The target is the sulfate transporter / antisigma-factor antagonist STAS from Candidatus Nitrosacidococcus.

Target sequence: MSYKIETTSTKNFKIIGVLTFDTVINAGEEGIDLFEFVNDIRVDLQEVTHIDSAGLVLLISWMRYARLRNKSLQFLNVSEKILALAKVSDLDQIIPFS

Starting nanobody, numbered sequentially along the chain: QVQLQESGGGLVQPGGSLRLSCAASGRTFGIRSMSWFRQAPGKEREFVATANWNTGSTFYADSVQGRFTVSRDNAKNTVYLQMNSLKPEDTAVYYCAIKIRIGADDYPYYWGQGTQVTVSS

Folding the sequences together gives this model.
């Protein structure tokens, strides 16, 4: 299983596919490289098909990256599946879902 | 340990086009991204465009969106910047930069020498 990060016409970063233990290192590094020169980061999760707790940790790592660099980051189109996983992982109060 | 050579700069009329190239040589394994920056006289260097090396994903500064296109040729360790609809405001020295992983937590940028782009009538 794999992932893709696409830049949309609205300058959103759309994540497509799998955010799990097997993909999060590569997805995380690619994301940081794309975000480096963006001040207002929007990450669209509508097409994430699979996510586990490692995927949630990745989302937290992007949020912390943005805060450290004085950037804004928001997650868009967060599914009920992702919200439920965040709640059972005690991460729902840490991640600023919109 | 890695060298970057930009080319393709020059003088062009407003509305014209140029294609910049940046070739990496030397220790080129571990490239994560290749990016273009520019610096106009008396101004700070500013980001223009980036391409992720493995996936080809791209991002552009607002000032060039829709006019510039970044692409890469992994076999030649080369990134390109196609600049269309050039304006006098695009006049600058254009720099190529690459981000390379050289250690577990060591991801330095390496910079080229720059190529001059001048847009004037």
């Amino acid at each position: 299983m794999s992932y893709k990060i696409e830049t949309t016409s609205t300058k959103n970063f759309k994540i497509i596919g799998v955010l799990t233990f097997d993909t999060v290192i590569n997805a995380g590094e690619e994301g940081i490289d794309l975000f480096e020169f963006v001040n207002d980061i929007r990450v669209d999760l509508q097409e994430v098909t699979h996510i586990d707790s490692a995927g949630l940790v990745l989302l937290i790592s992007w949020m912390r990256y943005a805060r450290l660099r004085n950037k804004s980051l928001q997650f868009l189109n967060v599914s009920e599946k992702i919200l439920a996983l965040a709640k059972v992982s005690d991460l729902d109060q840490i991640i600023p879902f919109s | 340990q890695v060298q970057l050579q930009e080319s393709g700069g020059g003088l062009v009329q407003p509305g014209g086009s140029l294609r910049l190239s940046c070739a990496a040589s030397g220790r080129t394994f571990g490239i994560r991204s290749m990016s273009w920056f520019r610096q106009a006289p008396g101004k700070e260097r500013e980001f223009v465009a980036t391409a992720n090396w493995n996936t080809g994903s791209t991002f552009y500064a607002d000032s060039v969106q829709g006019r510039f296109t970044v692409s890469r040729d992994n076999a030649k360790n080369t990134v390109y910047l196609q600049m269309n609809s050039l304006k006098p405001e695009d006049t600058a020295v254009y720099y190529c930069a690459i981000k390379i992983r050289i250690g577990a937590d060591d991801y330095p940028y390496y910079w080229g020498q720059g190529t001059q782009v001048t847009v004037s009538s």

All structures and binding effects here are computed predictions, not experimental measurements.

## Variant 1

Q: Do proline in place of the binder's Arg32 and asparagine in place of Phe59 strengthen predicted binding?

A: No, predicted binding weakens, and the starting design remains the incumbent. Arg32, in CDR1, forms a salt bridge with target Asp33, while Phe59, in CDR2, rests against target Thr7, Lys11, Phe13 and Val38. The variant has no reliable pose, so the lost charge and lost nonpolar surface are only possible causes.

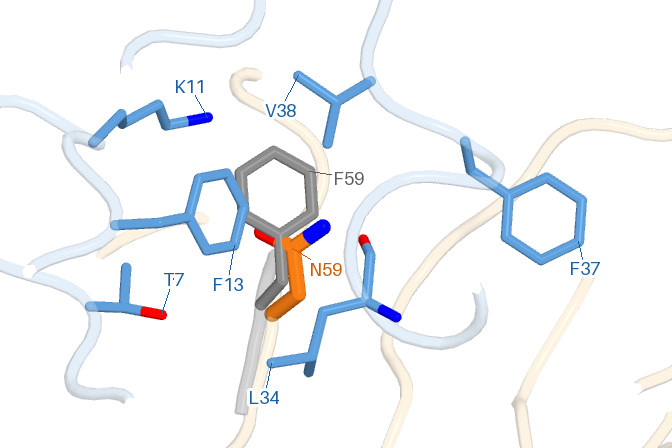
Asparagine in place of Phe59, overlaid on the earlier pose near target Thr7, Phe13 and Val38, with the old side chain gray, the new orange and target residues blue. Here and below, any dashes link polar atoms that lie close in one sampled model; only those that persist from model to model count as bonds in the text.

## Variant 2

Q: Does isoleucine in place of the binder's Asn52 make it a weaker predicted binder?

A: No, a much stronger one in the model, and it becomes the incumbent. Asn52, in CDR2, only grazes target Glu30 and Asp33. Isoleucine settles against both and reaches Leu34, suggesting that this stretch of helix, although acidic, offers carbon surface for a nonpolar side chain to cover.

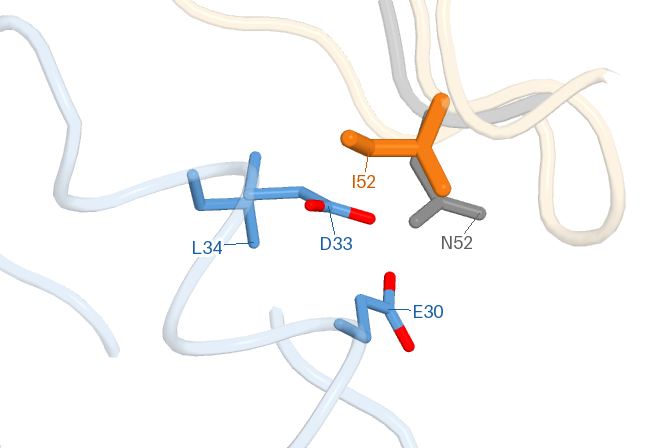
Isoleucine in place of Asn52, with target Glu30, Asp33 and Leu34.

## Variant 3

Q: What do phenylalanine in place of the binder's Ser57 and asparagine in place of Thr58 do to predicted affinity?

A: They lower it sharply. In the incumbent's CDR2, Ser57 hydrogen-bonds to target Glu30 and the Ile5 backbone and touches Leu34, while Thr58 makes a backbone hydrogen bond to target Thr7. Phenylalanine is bulky and lacks serine's hydroxyl, which may matter, but no dependable pose emerges to show it.

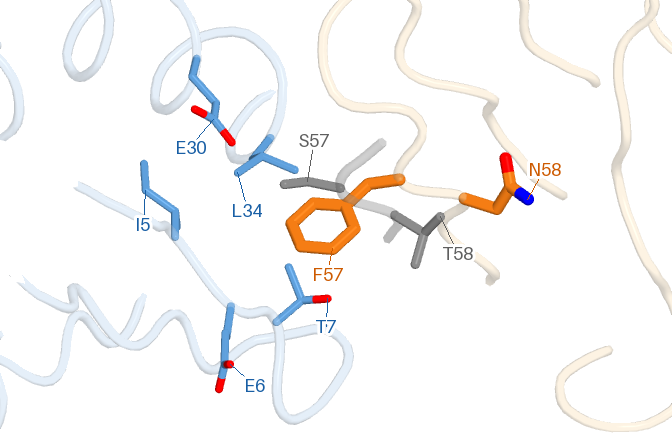
Phenylalanine in place of Ser57 and asparagine in place of Thr58, with target Ile5, Thr7 and Glu30.

## Variant 4

Q: Is binding predicted to strengthen with arginine in place of the binder's Ser57 and methionine in place of Phe59?

A: No, it is predicted to become far weaker. Arginine may be too long for serine's site beside target Ile5 and Glu30, and methionine replaces the ring lying against target Lys11, Phe13 and Val38. The model cannot place this variant with confidence, leaving the cause open.

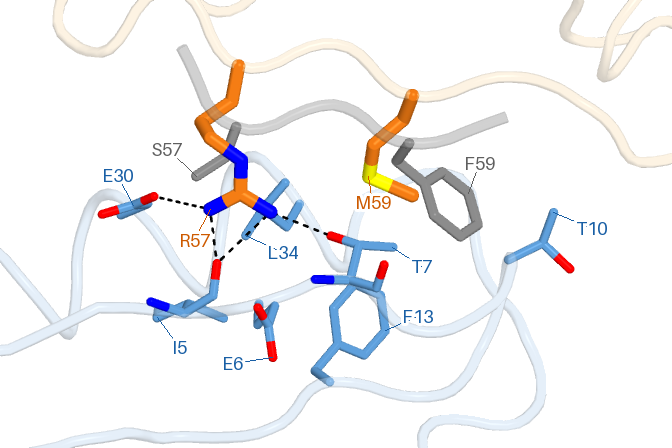
Arginine in place of Ser57 and methionine in place of Phe59, with target Ile5, Phe13 and Glu30.

## Variant 5

Q: Does tyrosine in place of the binder's Lys99 weaken predicted binding?

A: Yes, greatly. Lys99, in CDR3, forms salt bridges with target Asp33 and Glu36, which neutral tyrosine cannot do. The new pose is uncertain, but this lone substitution suggests that lysine is an important anchor on the acidic helix.

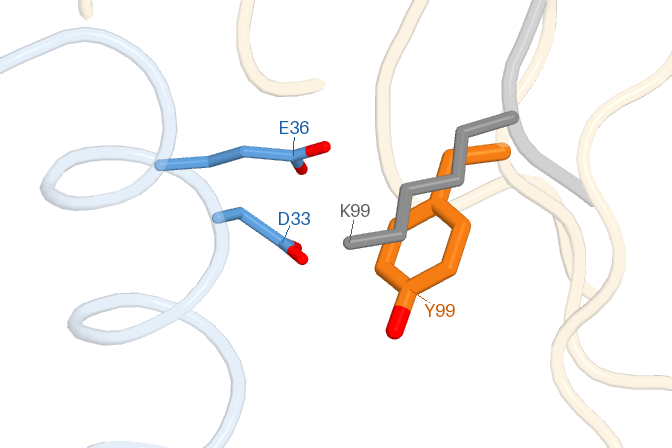
Tyrosine in place of Lys99, with target Asp33 and Glu36.

## Variant 6

Q: How does predicted affinity respond to glutamate in place of the binder's Arg32 and leucine in place of Ile52?

A: It falls steeply, and no reliable pose is found. Arg32 pairs with target Asp33 and hydrogen-bonds to the Glu29 backbone, so glutamate there may be repelled. Leucine also reshapes the side chain covering target Glu30, Asp33 and Leu34, and its share of the loss is unknown.

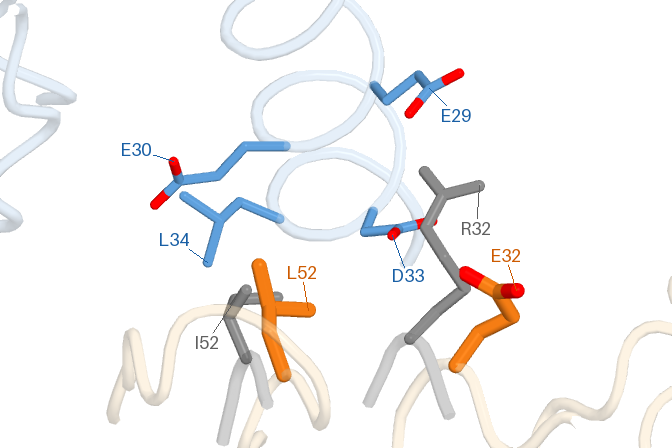
Glutamate in place of Arg32 and leucine in place of Ile52, with target Glu29, Glu30, Asp33 and Leu34.

## Variant 7

Q: Do tyrosine in place of the binder's Ser33 and leucine in place of Phe59 strengthen predicted binding?

A: Yes, by a wide margin, and both pass into the new incumbent. Ser33, in CDR1, has no stable contact, whereas tyrosine lies against target Asp33, Glu36 and Phe37 and hydrogen-bonds to Glu36. Leu59 keeps target Phe13 and trades Lys11 and Val38 for Thr7, Thr10 and Phe37.

Binder Ser35 and Thr50 also reach target Phe37, and Arg32 gains a salt bridge to target Glu29. Fuller burial of the target's ring plausibly outweighs losses such as binder Asp62's salt bridge to target Lys11, though neither substitution can be credited alone.

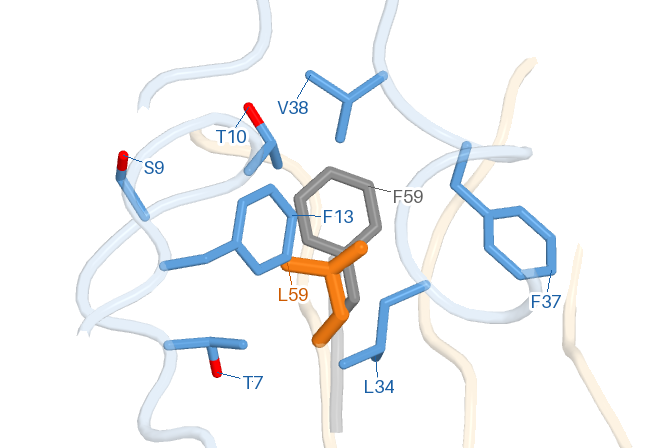
Leucine in place of Phe59, with target Thr7, Thr10, Phe13 and Phe37.

## Variant 8

Q: Do glutamate in place of the binder's Ser57 and asparagine in place of Thr58 make it a weaker predicted binder?

A: Yes, far weaker, with no trustworthy pose. Ser57 hydrogen-bonds to target Glu30, which another glutamate would likely repel. However, Asn58 again replaces the threonine whose backbone bonds to target Thr7, so it could contribute both here and in variant 3.

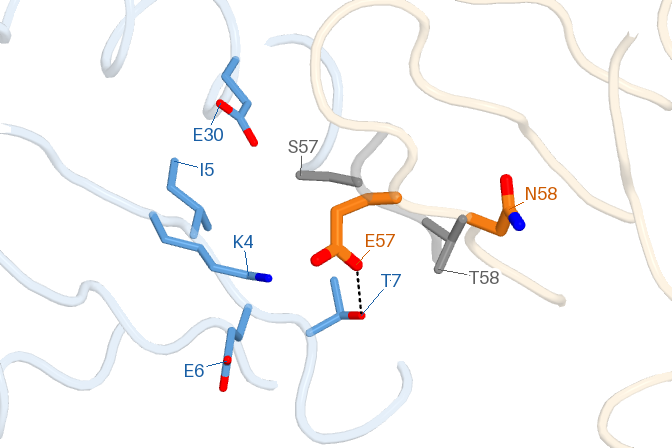
Glutamate in place of Ser57 and asparagine in place of Thr58, with target Ile5, Thr7 and Glu30.

## Variant 9

Q: What do histidine in place of the binder's Leu59 and asparagine in place of Tyr109 do to predicted affinity?

A: They lower it. Histidine keeps target Thr7 and Phe13 and hydrogen-bonds to the Thr10 backbone, but it loses target Phe37, as do binder Ser35 and Thr50. Position 109, in CDR3, only brushes the target before and after. Uncovering target Phe37 is a plausible cause.

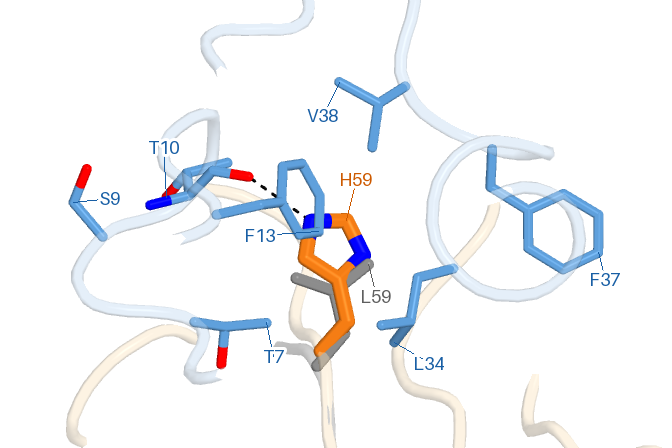
Histidine in place of Leu59, with target Thr7, Thr10, Phe13 and Phe37.

## Variant 10

Q: Is binding predicted to strengthen with methionine in place of the binder's Ile52 and threonine in place of Ser57?

A: Yes, predicted binding improves, and this variant becomes the incumbent. Ile52 now touches target Asp33 and Leu34, and flexible methionine extends that to Glu30. Threonine keeps serine's hydrogen bond to target Glu30 and restores contacts with the Ile5 backbone and Leu34. Binder Tyr60 regains a backbone hydrogen bond to target Lys11. Together, the substitutions seem to tighten the fit while preserving a useful hydroxyl.

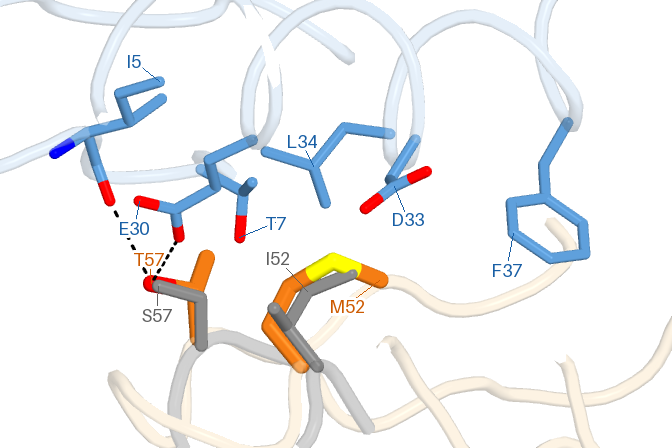
Methionine in place of Ile52 and threonine in place of Ser57, with target Ile5, Glu30, Asp33 and Leu34.

## Variant 11

Q: Do threonine in place of the binder's Met52 and asparagine in place of Lys99 weaken predicted binding?

A: Yes, they weaken it. The shorter threonine keeps target Leu34 but loses Glu30 and Asp33. Asparagine gives up lysine's salt bridges and finds no steady partner, and binder Tyr33 loses target Glu36. Extra contacts from binder Leu59 apparently cannot offset the looser hold on the helix.

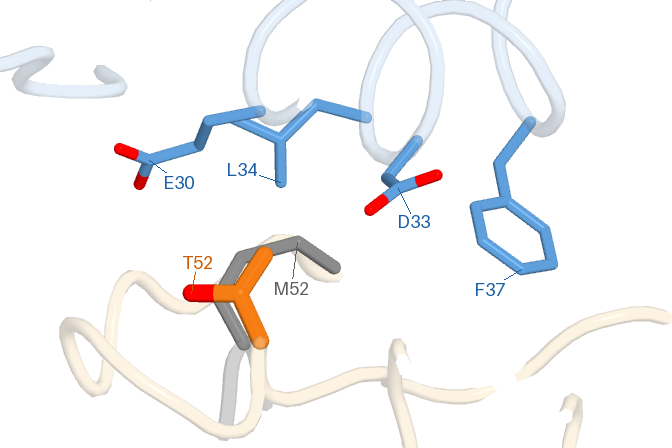
Threonine in place of Met52, with target Glu30, Asp33 and Leu34.

## Variant 12

Q: What happens to predicted affinity with phenylalanine in place of the binder's Thr50 and arginine in place of Lys99?

A: It drops sharply. Phe50, in CDR2, adds target Asp33 and Leu34 to threonine's contact with Phe37, but binder Met52 loses target Leu34 and Ser35 loses target Phe37, which suggests crowding. Arginine, although still positive, pairs with target Glu36 and no longer with Asp33. Either substitution could be responsible.

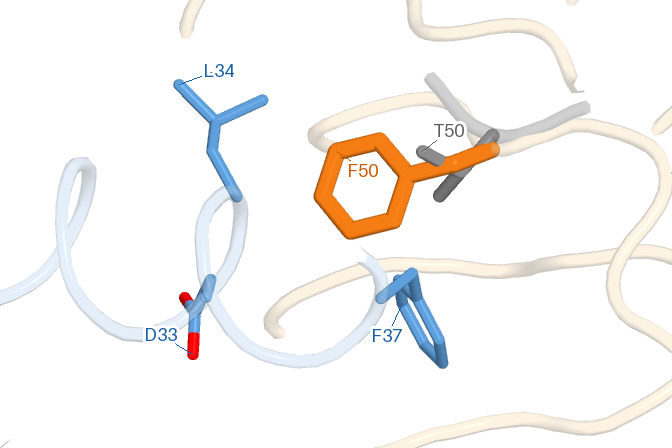
Phenylalanine in place of Thr50, with target Asp33, Leu34 and Phe37.

## Variant 13

Q: Do leucine in place of the binder's Thr57 and proline in place of Lys99 strengthen predicted binding?

A: No, it becomes much weaker in the model. Leucine touches target Thr7 and Leu34 but lacks the hydroxyl to bond with Glu30 and the Ile5 backbone. Proline makes no lasting contact where lysine bridged target Asp33 and Glu36. Both remove polar anchors, and both may contribute.

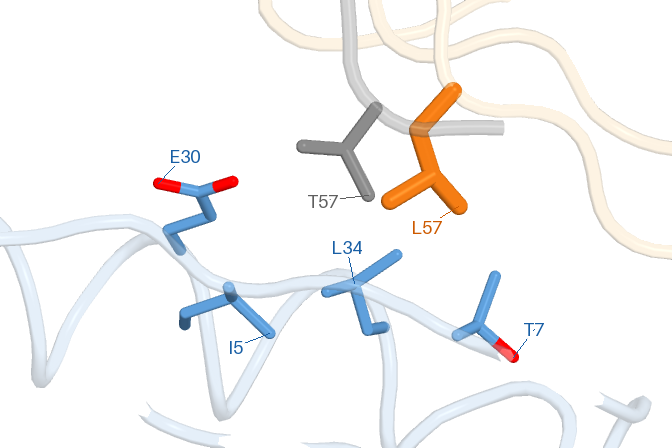
Leucine in place of Thr57, with target Ile5, Thr7, Glu30 and Leu34.

## Variant 14

Q: Do methionine in place of the binder's Ser35 and arginine in place of Met52 make it a weaker predicted binder?

A: Yes, far weaker. Met35, in CDR1, touches target Phe37 as serine does. Arg52 gains a salt bridge with target Asp33 but loses Leu34, while binder Lys99 loses its own bridge to Asp33. The new charge may simply compete with an existing one, and the larger residue at 35 may add crowding.

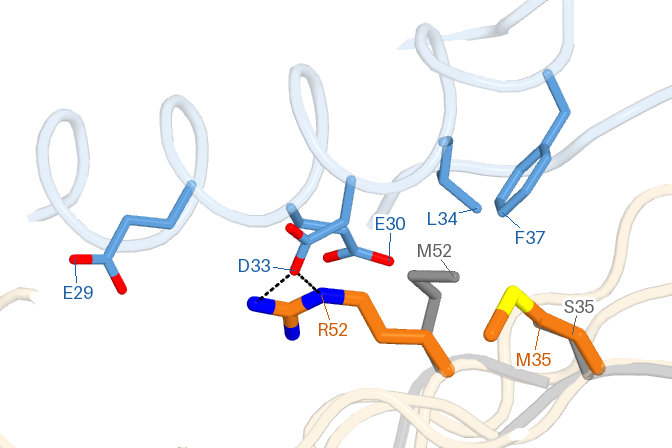
Methionine in place of Ser35 and arginine in place of Met52, with target Glu30, Asp33, Leu34 and Phe37.

## Variant 15

Q: What do arginine in place of the binder's Leu59 and asparagine in place of Tyr107 do to predicted affinity?

A: They lower it greatly. Arginine hydrogen-bonds to the backbone of target Thr10 and Leu34 and touches Phe13 and Val38, but it leaves target Phe37, as do binder Ser35 and Thr50. In CDR3, Asn107 loses only a faint contact with target Glu29. A charge probably suits the nonpolar patch at 59 poorly.

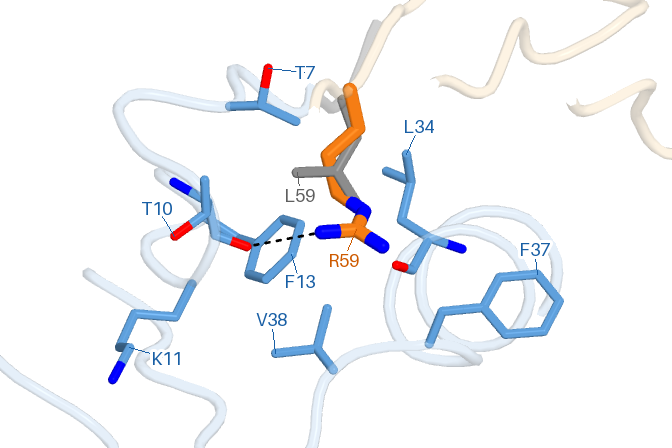
Arginine in place of Leu59, with target Thr10, Phe13, Leu34, Phe37 and Val38.

## Variant 16

Q: Is binding predicted to strengthen with arginine in place of the binder's Thr55 and serine in place of Leu59?

A: No, it is predicted to weaken greatly. In CDR2, Arg55 turns threonine's hydrogen bond with target Glu30 into a salt bridge and also bonds to target Tyr3. Ser59, however, only skims the target, giving up Phe13 and Phe37, and binder Ser35 and Thr50 again lose target Phe37. The lost packing seems to outweigh the new polar bonds.

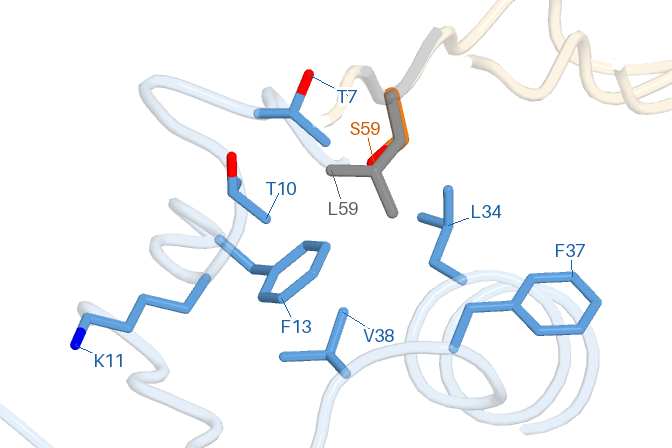
Serine in place of Leu59, with target Thr7, Phe13 and Phe37.

## Variant 17

Q: Do serine in place of the binder's Thr50 and leucine in place of Thr57 weaken predicted binding?

A: Yes, by a lot. Ser50 still touches target Phe37. Leu57 again forfeits the hydrogen bonds to target Glu30 and the Ile5 backbone, and binder Met52 and Thr55 lose Glu30 too. With Lys99 retained this time, suspicion falls on the missing hydroxyl at 57, although Ser50 is not cleared.

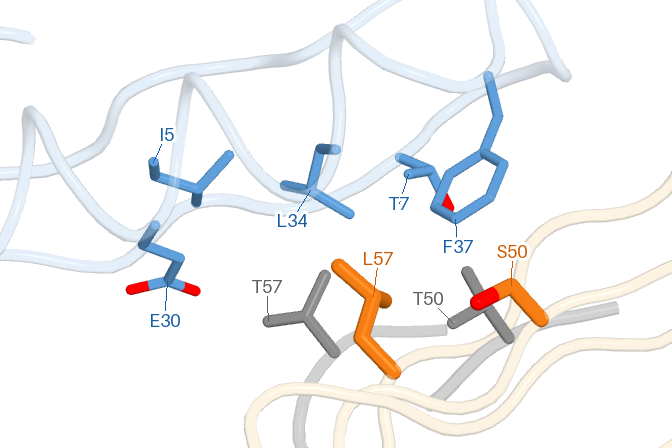
Serine in place of Thr50 and leucine in place of Thr57, with target Ile5, Glu30, Leu34 and Phe37.

## What the target wants

The best design is variant 10, which carries Tyr33, Met52, Thr57 and Leu59. It has a confidently modelled interface and is predicted to bind far better than the start.

Final sequence: QVQLQESGGGLVQPGGSLRLSCAASGRTFGIRYMSWFRQAPGKEREFVATAMWNTGTTLYADSVQGRFTVSRDNAKNTVYLQMNSLKPEDTAVYYCAIKIRIGADDYPYYWGQGTQVTVSS

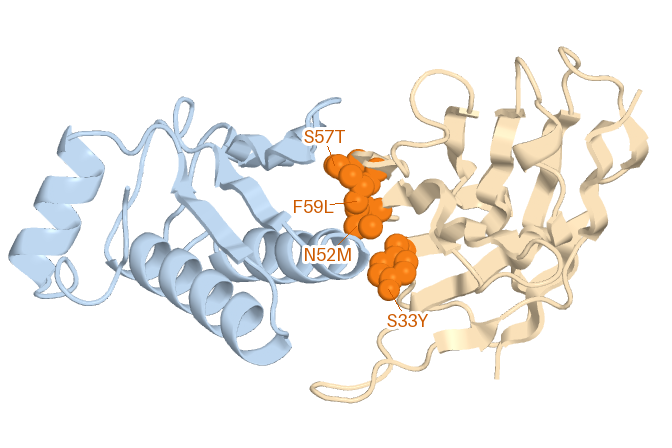
The final complex, with the target pale blue, the binder pale orange and side chains that differ from the start as orange spheres.

The predictions favor positive charge facing the target's acidic helix: binder Lys99 against Asp33 and Glu36, with Arg32 and Arg101 near Glu29. They also favor enclosing target Phe37 with the binder's aromatic Tyr33, Phe37 and Phe47, small Ser35 and Thr50, and nonpolar Leu59, which also covers target Phe13.

In the model, binder position 52 suits a nonpolar side chain reaching target Leu34, while 55 and 57 suit small hydroxyl groups beside target Glu30. Binder Thr58 and Tyr60 hold target Thr7 and Lys11 through backbone hydrogen bonds, and binder Asp62 pairs with that lysine.

The predictions argue against replacing binder Lys99 or Arg32, putting polar residues at 59, adding bulk at 35, 50 or 57, and trading nonpolar packing for extra polar bonds. Most of these cautions rest on paired substitutions, so they are less certain for any single position.